Researcher: The site on PaREP5ab, from Pyrobaculum, mixes oily and aromatic side chains with acids and bases across a mostly helical surface. How does a 63-residue minibinder deal with both kinds of chemistry?

The target sequence is MLKGSLKTAVPYVQSKYYTEEVRRRLIALLDKEIKDYTWDDVAELERIAEAIYNEYIETGMEDLLDYYPKLMTYIAVVRGLIRRREMEKKTQGGAVV

The starting binder is MAEERRREEARAVLREIFRRFGLPESLEEVEEELAYVHRRLGGDEARYELALEVLREVWEELR

Predicted complex (target, then binder):
Amino acid sequence: MLKGSLKTAVPYVQSKYYTEEVRRRLIALLDKEIKDYTWDDVAELERIAEAIYNEYIETGMEDLLDYYPKLMTYIAVVRGLIRRREMEKKTQGGAVV
Amino acid sequence: MAEERRREEARAVLREIFRRFGLPESLEEVEEELAYVHRRLGGDEARYELALEVLREVWEELR
Repeated sequence: MLKGSLKTAVPYVQSKYYTEEVRRRLIALLDKEIKDYTWDDVAELERIAEAIYNEYIETGMEDLLDYYPKLMTYIAVVRGLIRRREMEKKTQGGAVV
Repeated sequence: MAEERRREEARAVLREIFRRFGLPESLEEVEEELAYVHRRLGGDEARYELALEVLREVWEELR
């Protein structure tokens, strides 16, 4: 039986906070159109920004610190646009029944 | 200086954000959202101050 050999081949992830999975999520979120952003997406972006900062603290990688304020500003803009969209949605009513 | 290059890069990124999403009608609203994000994330004060300065500069440039 070969099941033991498949387990020993599993690659080890080295990043503590800003992992490859987190990076893929960031790229996917940044590809979304403004009309498709939700508050869950905002919360995820905020967690990713926190992961980037924590990885900078652990590793000293200046590229992470340079990126951090750009992402903060992006999140702030997205939050503002979602709030305006919600106000407009209230006045349009959800008339589709 | 490296600081000035970082500031110029941050301006370029923000111009692109505003081009893609439109210039906010209220600078104060975006400043409030940025302050909220900073408090929530608990990050570096110097980086928050940089982001705020860049926000003001680019908004005034494009308004």

Modeller: Every structure and binding outcome here is computed, with nothing measured at the bench. Each swap changes one binder residue in the parent, the best design so far.

Researcher: Take arginine 47 to lysine, in helix 3, where the arginine rests against target Leu65 and Pro69. Does the variant hold on as well as before?

Modeller: Yes, and it is predicted to hold better, so it becomes the parent. Lysine keeps both contacts and adds a salt bridge to target Asp66, perhaps because its shorter chain positions the charge better. Binder Val13, Glu16 and Tyr48 also gain contacts.

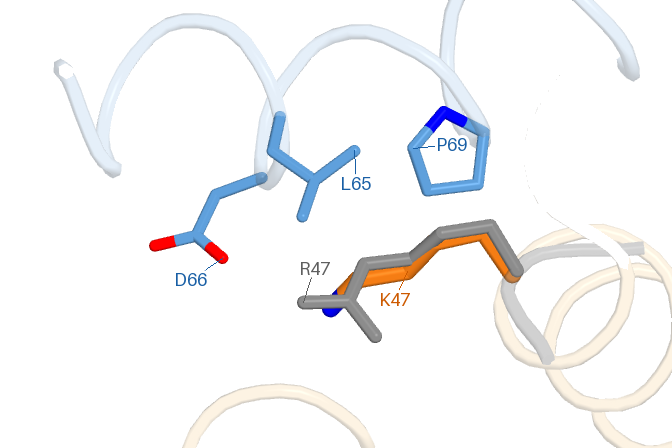
Arginine 47 to lysine, with the old side chain gray, the new one orange, and target Leu65, Asp66 and Pro69 blue. The close-ups each come from a single predicted structure, whose polar contacts are dashed; the text goes by what most predictions agree on, which may be fewer bonds.

Researcher: Should phenylalanine 21 to tyrosine be avoided? This helix 1 ring touches target Ile34, Tyr74 and Leu81.

Modeller: Yes, predicted binding drops. The Tyr74 contact disappears, and the added hydroxyl probably suits this oily patch poorly.

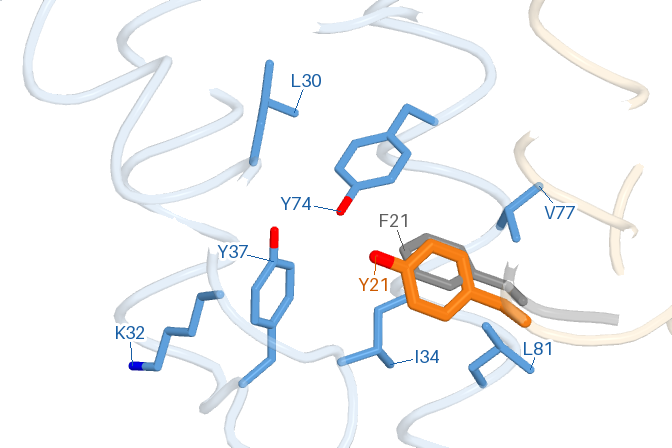
Phenylalanine 21 to tyrosine, with target Ile34, Tyr74 and Leu81.

Researcher: I need something at least as good as the parent. Does tyrosine 36 to glutamate, replacing a helix 2 ring lying against target Arg79, clear that bar?

Modeller: Yes, it surpasses the parent in the prediction and is carried forward. Glutamate only grazes Arg79, though its negative charge may suit that neighbour. Binder Phe21, Val37 and Arg40 gain packing against target Val77, Ala76 and Glu46 respectively, while binder Glu16 loses a hydrogen bond to the target backbone.

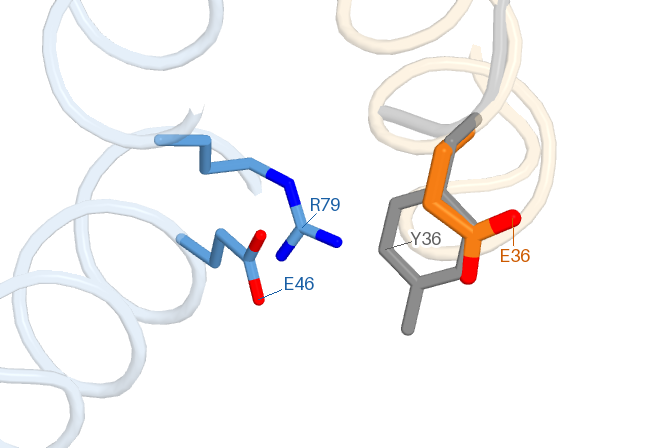
Tyrosine 36 to glutamate, with target Glu46 and Arg79.

Researcher: What is your verdict on leucine 14 to lysine, in helix 1, where leucine meets target Thr73?

Modeller: Strongly unfavourable; predicted binding falls sharply, and no reliable bound arrangement emerges. Burying a charge where leucine sits is a likely cost.

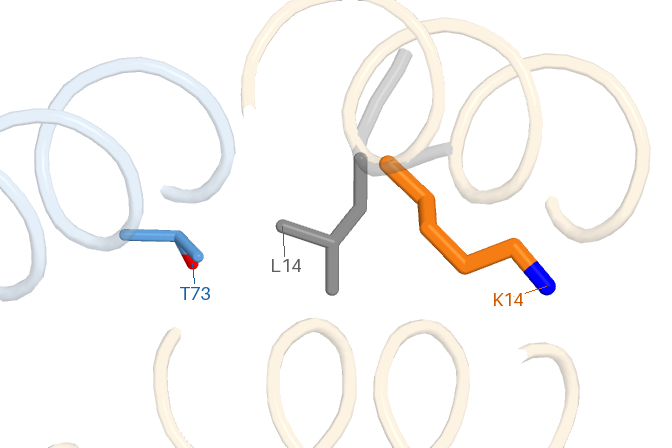
Leucine 14 to lysine, with target Thr73.

Researcher: With aspartate 44 to tyrosine, at a loop position touching target Tyr53, does the binder hold as well?

Modeller: No, it is expected to hold less well. Tyrosine keeps Tyr53 and also reaches target Leu65, so the contacts do not explain the loss.

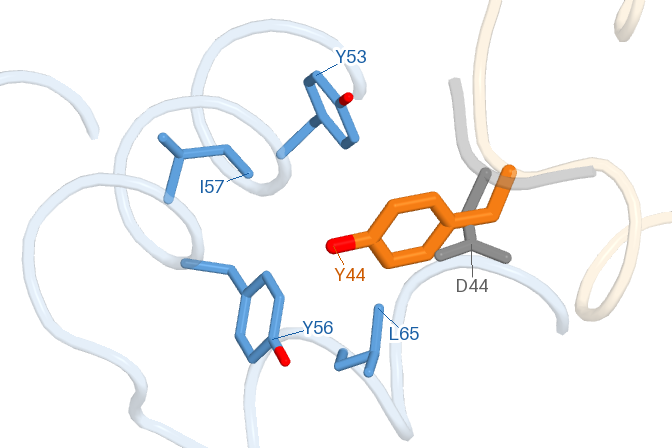
Aspartate 44 to tyrosine, with target Tyr53 and Leu65.

Researcher: Is phenylalanine 21 to valine one to avoid? The ring now touches target Ile34, Tyr74, Val77 and Leu81.

Modeller: Not necessarily; it is predicted to be neutral, and the parent stays. Valine keeps all those partners except Tyr74, suggesting that a smaller nonpolar group can serve here.

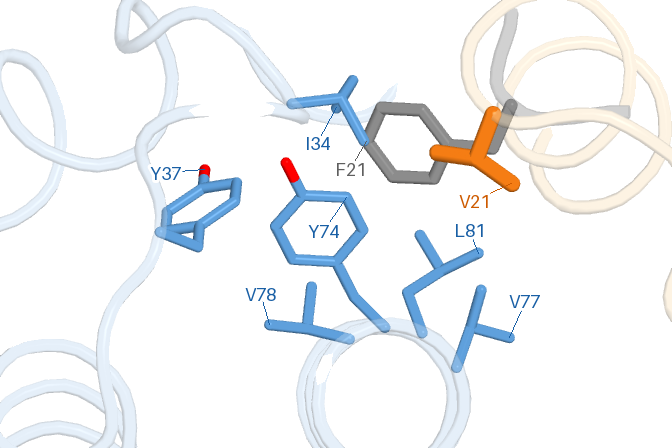
Phenylalanine 21 to valine, with target Ile34, Tyr74, Val77 and Leu81.

Researcher: Does glutamate 33 to leucine at least match the parent? This helix 2 glutamate lies against target Ala76, Arg79 and Gly80, forming salt bridges with Arg79 and Arg83.

Modeller: No, predicted binding falls far short, and the binder's placement becomes uncertain. Leucine cannot pair with either arginine, which probably accounts for it.

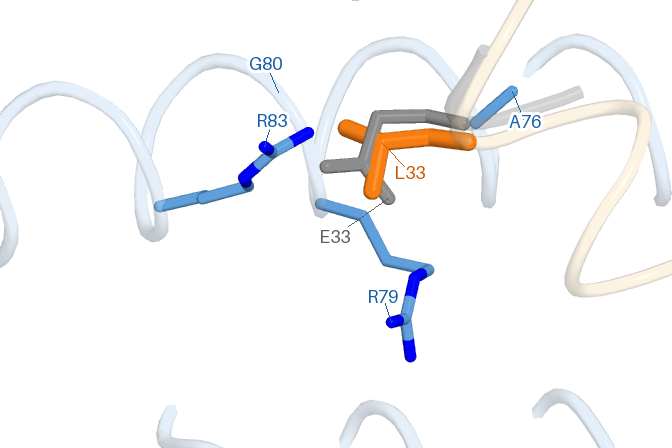
Glutamate 33 to leucine, with target Ala76, Arg79, Gly80 and Arg83.

Researcher: How do you judge arginine 20 to isoleucine, in helix 1? The arginine just brushes target Ile34.

Modeller: Unfavourable; computed binding goes down. Isoleucine meets target Leu2 instead. The contacts give no clear reason, although arginine's reach or polar tip may matter.

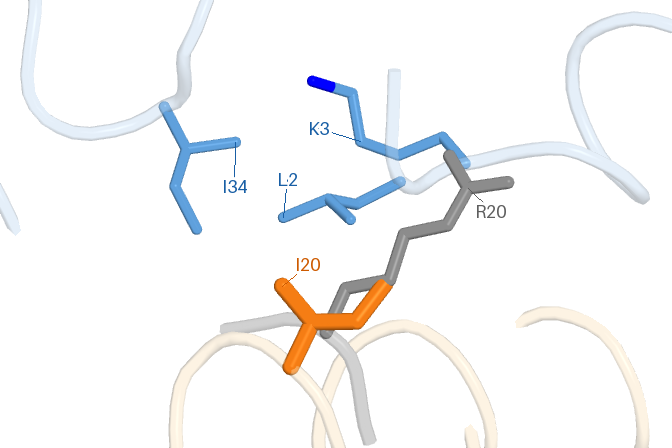
Arginine 20 to isoleucine, with target Leu2, Lys3 and Ile34.

Researcher: Does the hold survive valine 13 to isoleucine, where helix 1 leans on target Lys70?

Modeller: Yes, the modelled hold is about the same, and the parent is retained. Isoleucine keeps Lys70 and adds target Leu6, while binder Ala10 also meets Lys70. That extra packing apparently adds little.

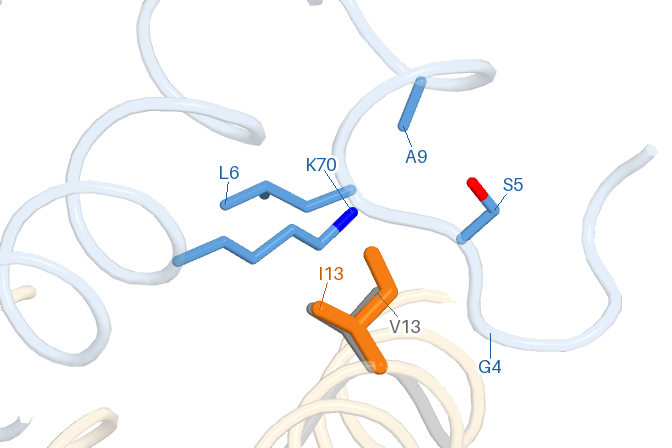
Valine 13 to isoleucine, with target Leu6 and Lys70.

Researcher: Should I avoid phenylalanine 21 to histidine, changing the ring beside target Ile34, Tyr74, Val77 and Leu81?

Modeller: Yes, predicted binding declines. Only the Ile34 contact remains. With tyrosine also worse and valine tolerated, nonpolar character seems to matter more than having a ring.

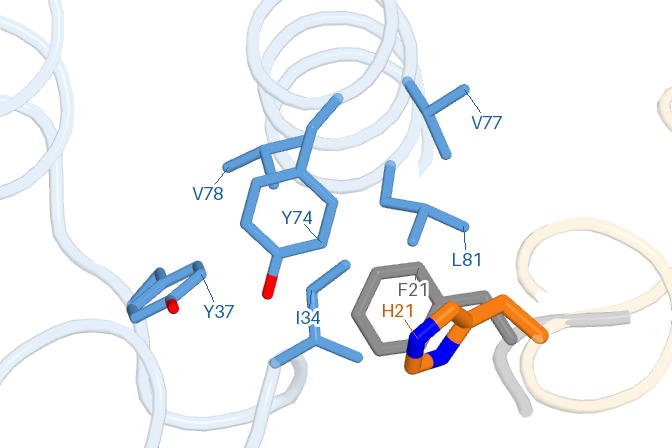
Phenylalanine 21 to histidine, with target Ile34, Tyr74, Val77 and Leu81.

Researcher: Does leucine 41 to lysine meet the parent's standard? This helix 2 leucine nestles against target Glu46, Glu50 and Tyr68.

Modeller: No, it is predicted to fall far below it, with no dependable docking. Despite the nearby acids, the spot may need nonpolar packing against their carbon chains and the tyrosine ring.

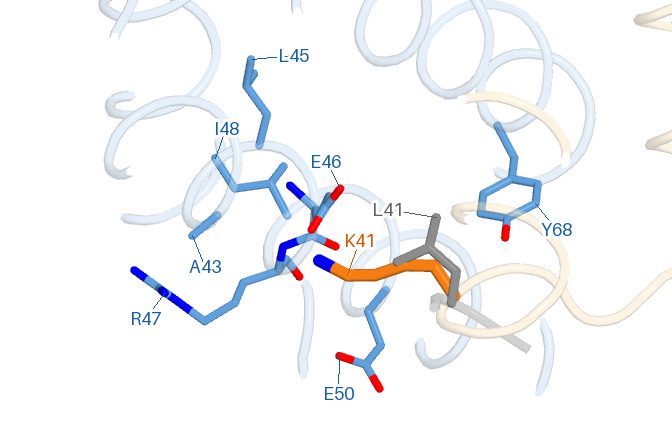
Leucine 41 to lysine, overlaid on the parent's pose, with target Glu46, Glu50 and Tyr68.

Researcher: What verdict goes to alanine 51 to serine, in helix 3, where alanine lightly touches target Pro69 and Thr73?

Modeller: Unfavourable; modelled binding weakens. The same faint contacts persist and do not explain it. Serine's lower preference for helices might contribute.

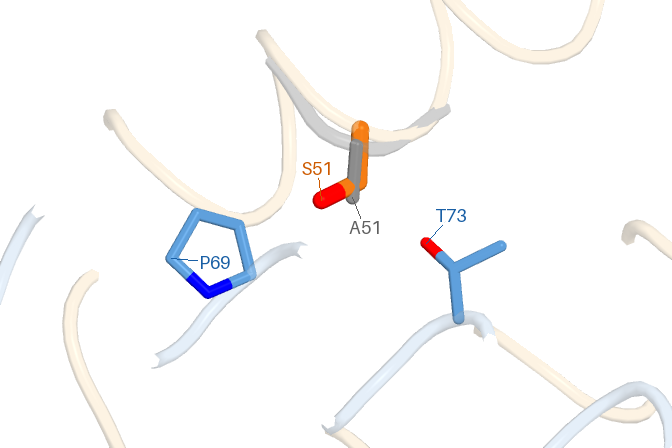
Alanine 51 to serine, with target Pro69 and Thr73.

Researcher: After isoleucine 17 to arginine, where helix 1 presses on target Tyr74 and Val77, does the variant grip as well?

Modeller: No, its predicted grip is far weaker, and it has no trustworthy placement. A long, charged side chain probably cannot settle on this hydrophobic surface.

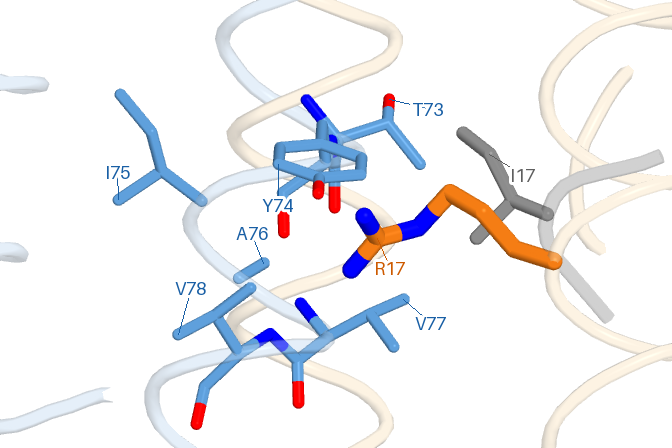
Isoleucine 17 to arginine, overlaid on the parent's pose, with target Tyr74 and Val77.

Researcher: Should glutamate 33 to histidine be avoided? This is the glutamate paired with target Arg79 and Arg83.

Modeller: Yes, computed binding drops steeply, leaving the complex ill defined. Histidine is polar but, like leucine, lacks a negative charge, which points to the salt bridges as the requirement.

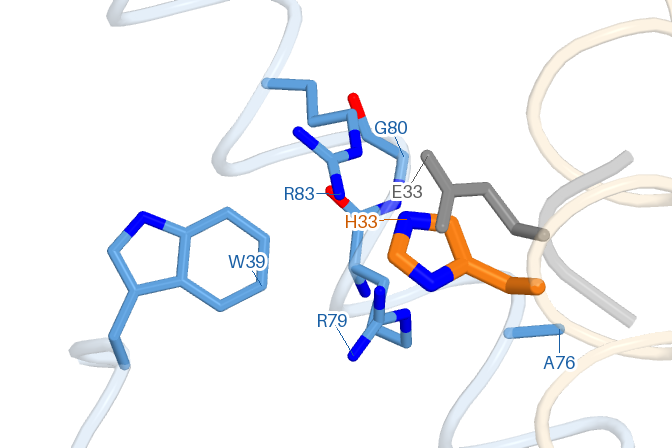
Glutamate 33 to histidine, overlaid on the parent's pose, with target Arg79 and Arg83.

Researcher: Is glutamate 25 to glutamine at least as good as the parent? This loop glutamate forms a salt bridge with target Arg84.

Modeller: Yes, it roughly matches in the prediction, though it is not adopted. Glutamine only skims Arg84. This bridge seems dispensable, perhaps because binder Glu29 can pair with the same arginine.

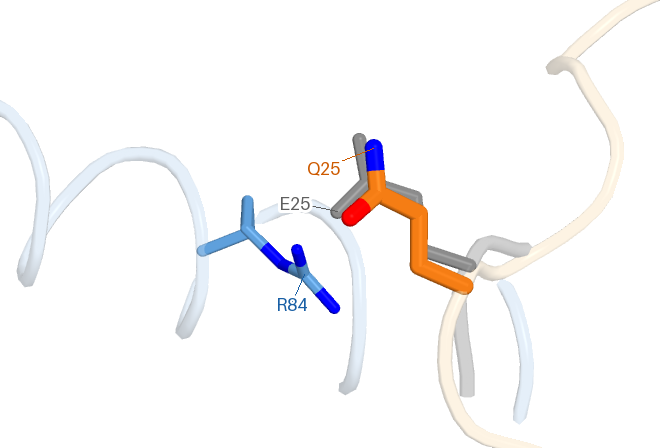
Glutamate 25 to glutamine, with target Arg84.

Researcher: What is the verdict on arginine 20 to leucine, given the arginine's glancing contact with target Ile34?

Modeller: Very unfavourable; predicted binding goes far down. Leucine does pack against Ile34, so the contacts leave this unexplained. Both oily replacements fare worse, suggesting that arginine's charge or hydrogen bonding is useful.

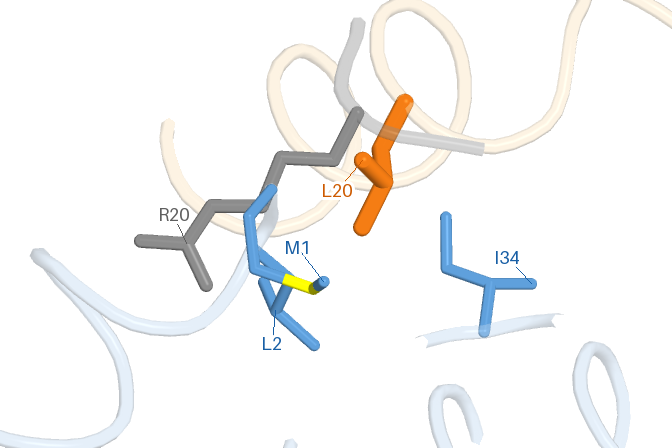
Arginine 20 to leucine, with target Met1, Leu2 and Ile34.

Researcher: Does isoleucine 17 to phenylalanine, again beside target Tyr74 and Val77, preserve the hold?

Modeller: No, the expected hold is much poorer, with no clear binding position. Phenylalanine is hydrophobic but, like arginine, larger than isoleucine, so size and shape probably matter here.

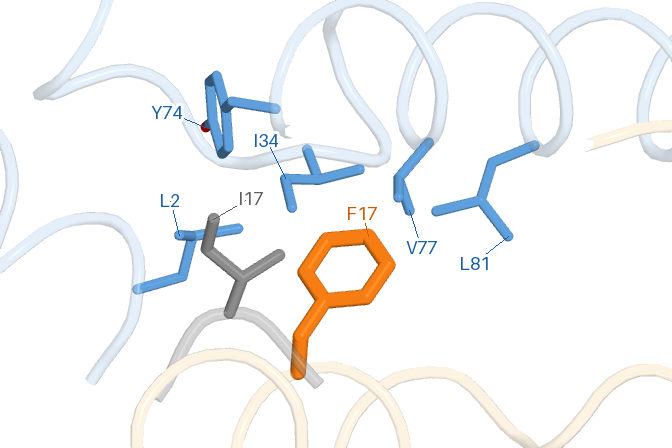
Isoleucine 17 to phenylalanine, with target Tyr74, Val77 and Leu81.

Researcher: Is histidine 38 to phenylalanine a swap to avoid? The histidine, in helix 2, sits against target Met72.

Modeller: Yes, predicted binding drops heavily, and the binder cannot be placed reliably. The Met72 contact does not explain this, since methionine usually welcomes aromatic rings. Histidine's smaller size or polar nitrogens may be needed.

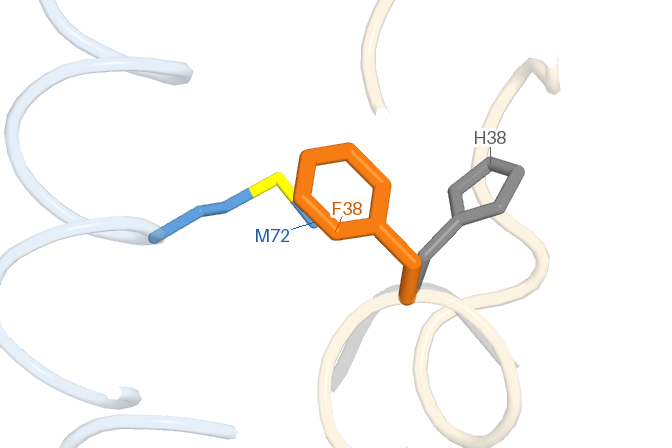
Histidine 38 to phenylalanine, with target Met72.

Researcher: Does valine 13 to tyrosine, replacing the valine against target Lys70, clear the parent's bar?

Modeller: Yes, it is predicted to surpass the parent, and it is kept. Tyrosine retains Lys70 and both packs against and hydrogen bonds to target Tyr67, a partner that valine and isoleucine miss. That reach is the likely advantage. Binder Arg20 and Phe21 also gain packing against target Ile34 and Val78 respectively.

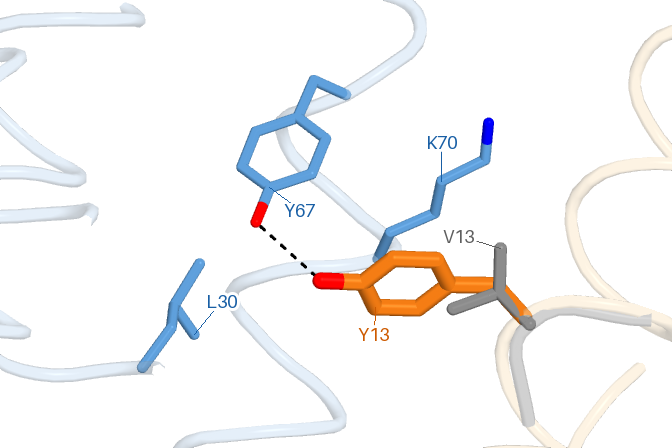
Valine 13 to tyrosine, with target Leu30, Tyr67 and Lys70.

Researcher: Which design is best overall?

Modeller: The one combining arginine 47 to lysine, tyrosine 36 to glutamate and valine 13 to tyrosine. Its predicted binding is far better than the starting binder's, and its interface is modelled with confidence.

Its sequence is MAEERRREEARAYLREIFRRFGLPESLEEVEEELAEVHRRLGGDEAKYELALEVLREVWEELR

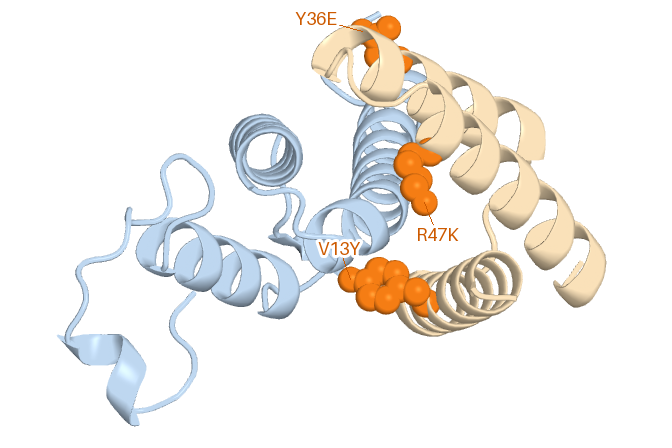
The final complex, with the target pale blue, the binder pale orange and side chains that differ from the start as orange spheres.

Researcher: What does this target want from a binder?

Modeller: The predictions favour a closely fitted nonpolar centre: binder Leu14 on target Thr73, binder Ile17 on target Tyr74 and Val77, and binder Phe21, or valine, in the patch around target Ile34 and Leu81. Along helix 2, they favour keeping binder His38 on target Met72, binder Leu41 by target Tyr68, and the negative charge of binder Glu33 facing target Arg79 and Arg83.

Around these, the preferred binder residues are Tyr13, Glu36, Lys47 and Arg20. In the final model, Arg20 hydrogen bonds to target Tyr74 and the backbone of target Leu30 and Lys32. Lys47 keeps its packing but no longer bridges to target Asp66, so that explanation remains tentative.

The predictions argue against positive charge at binder positions 14, 17 and 41, phenylalanine at 17 or 38, polar rings at 21, oily replacements at 20, tyrosine at 44 and serine at 51. They tolerate losing the acid at binder position 25, but strongly favour keeping the one at 33.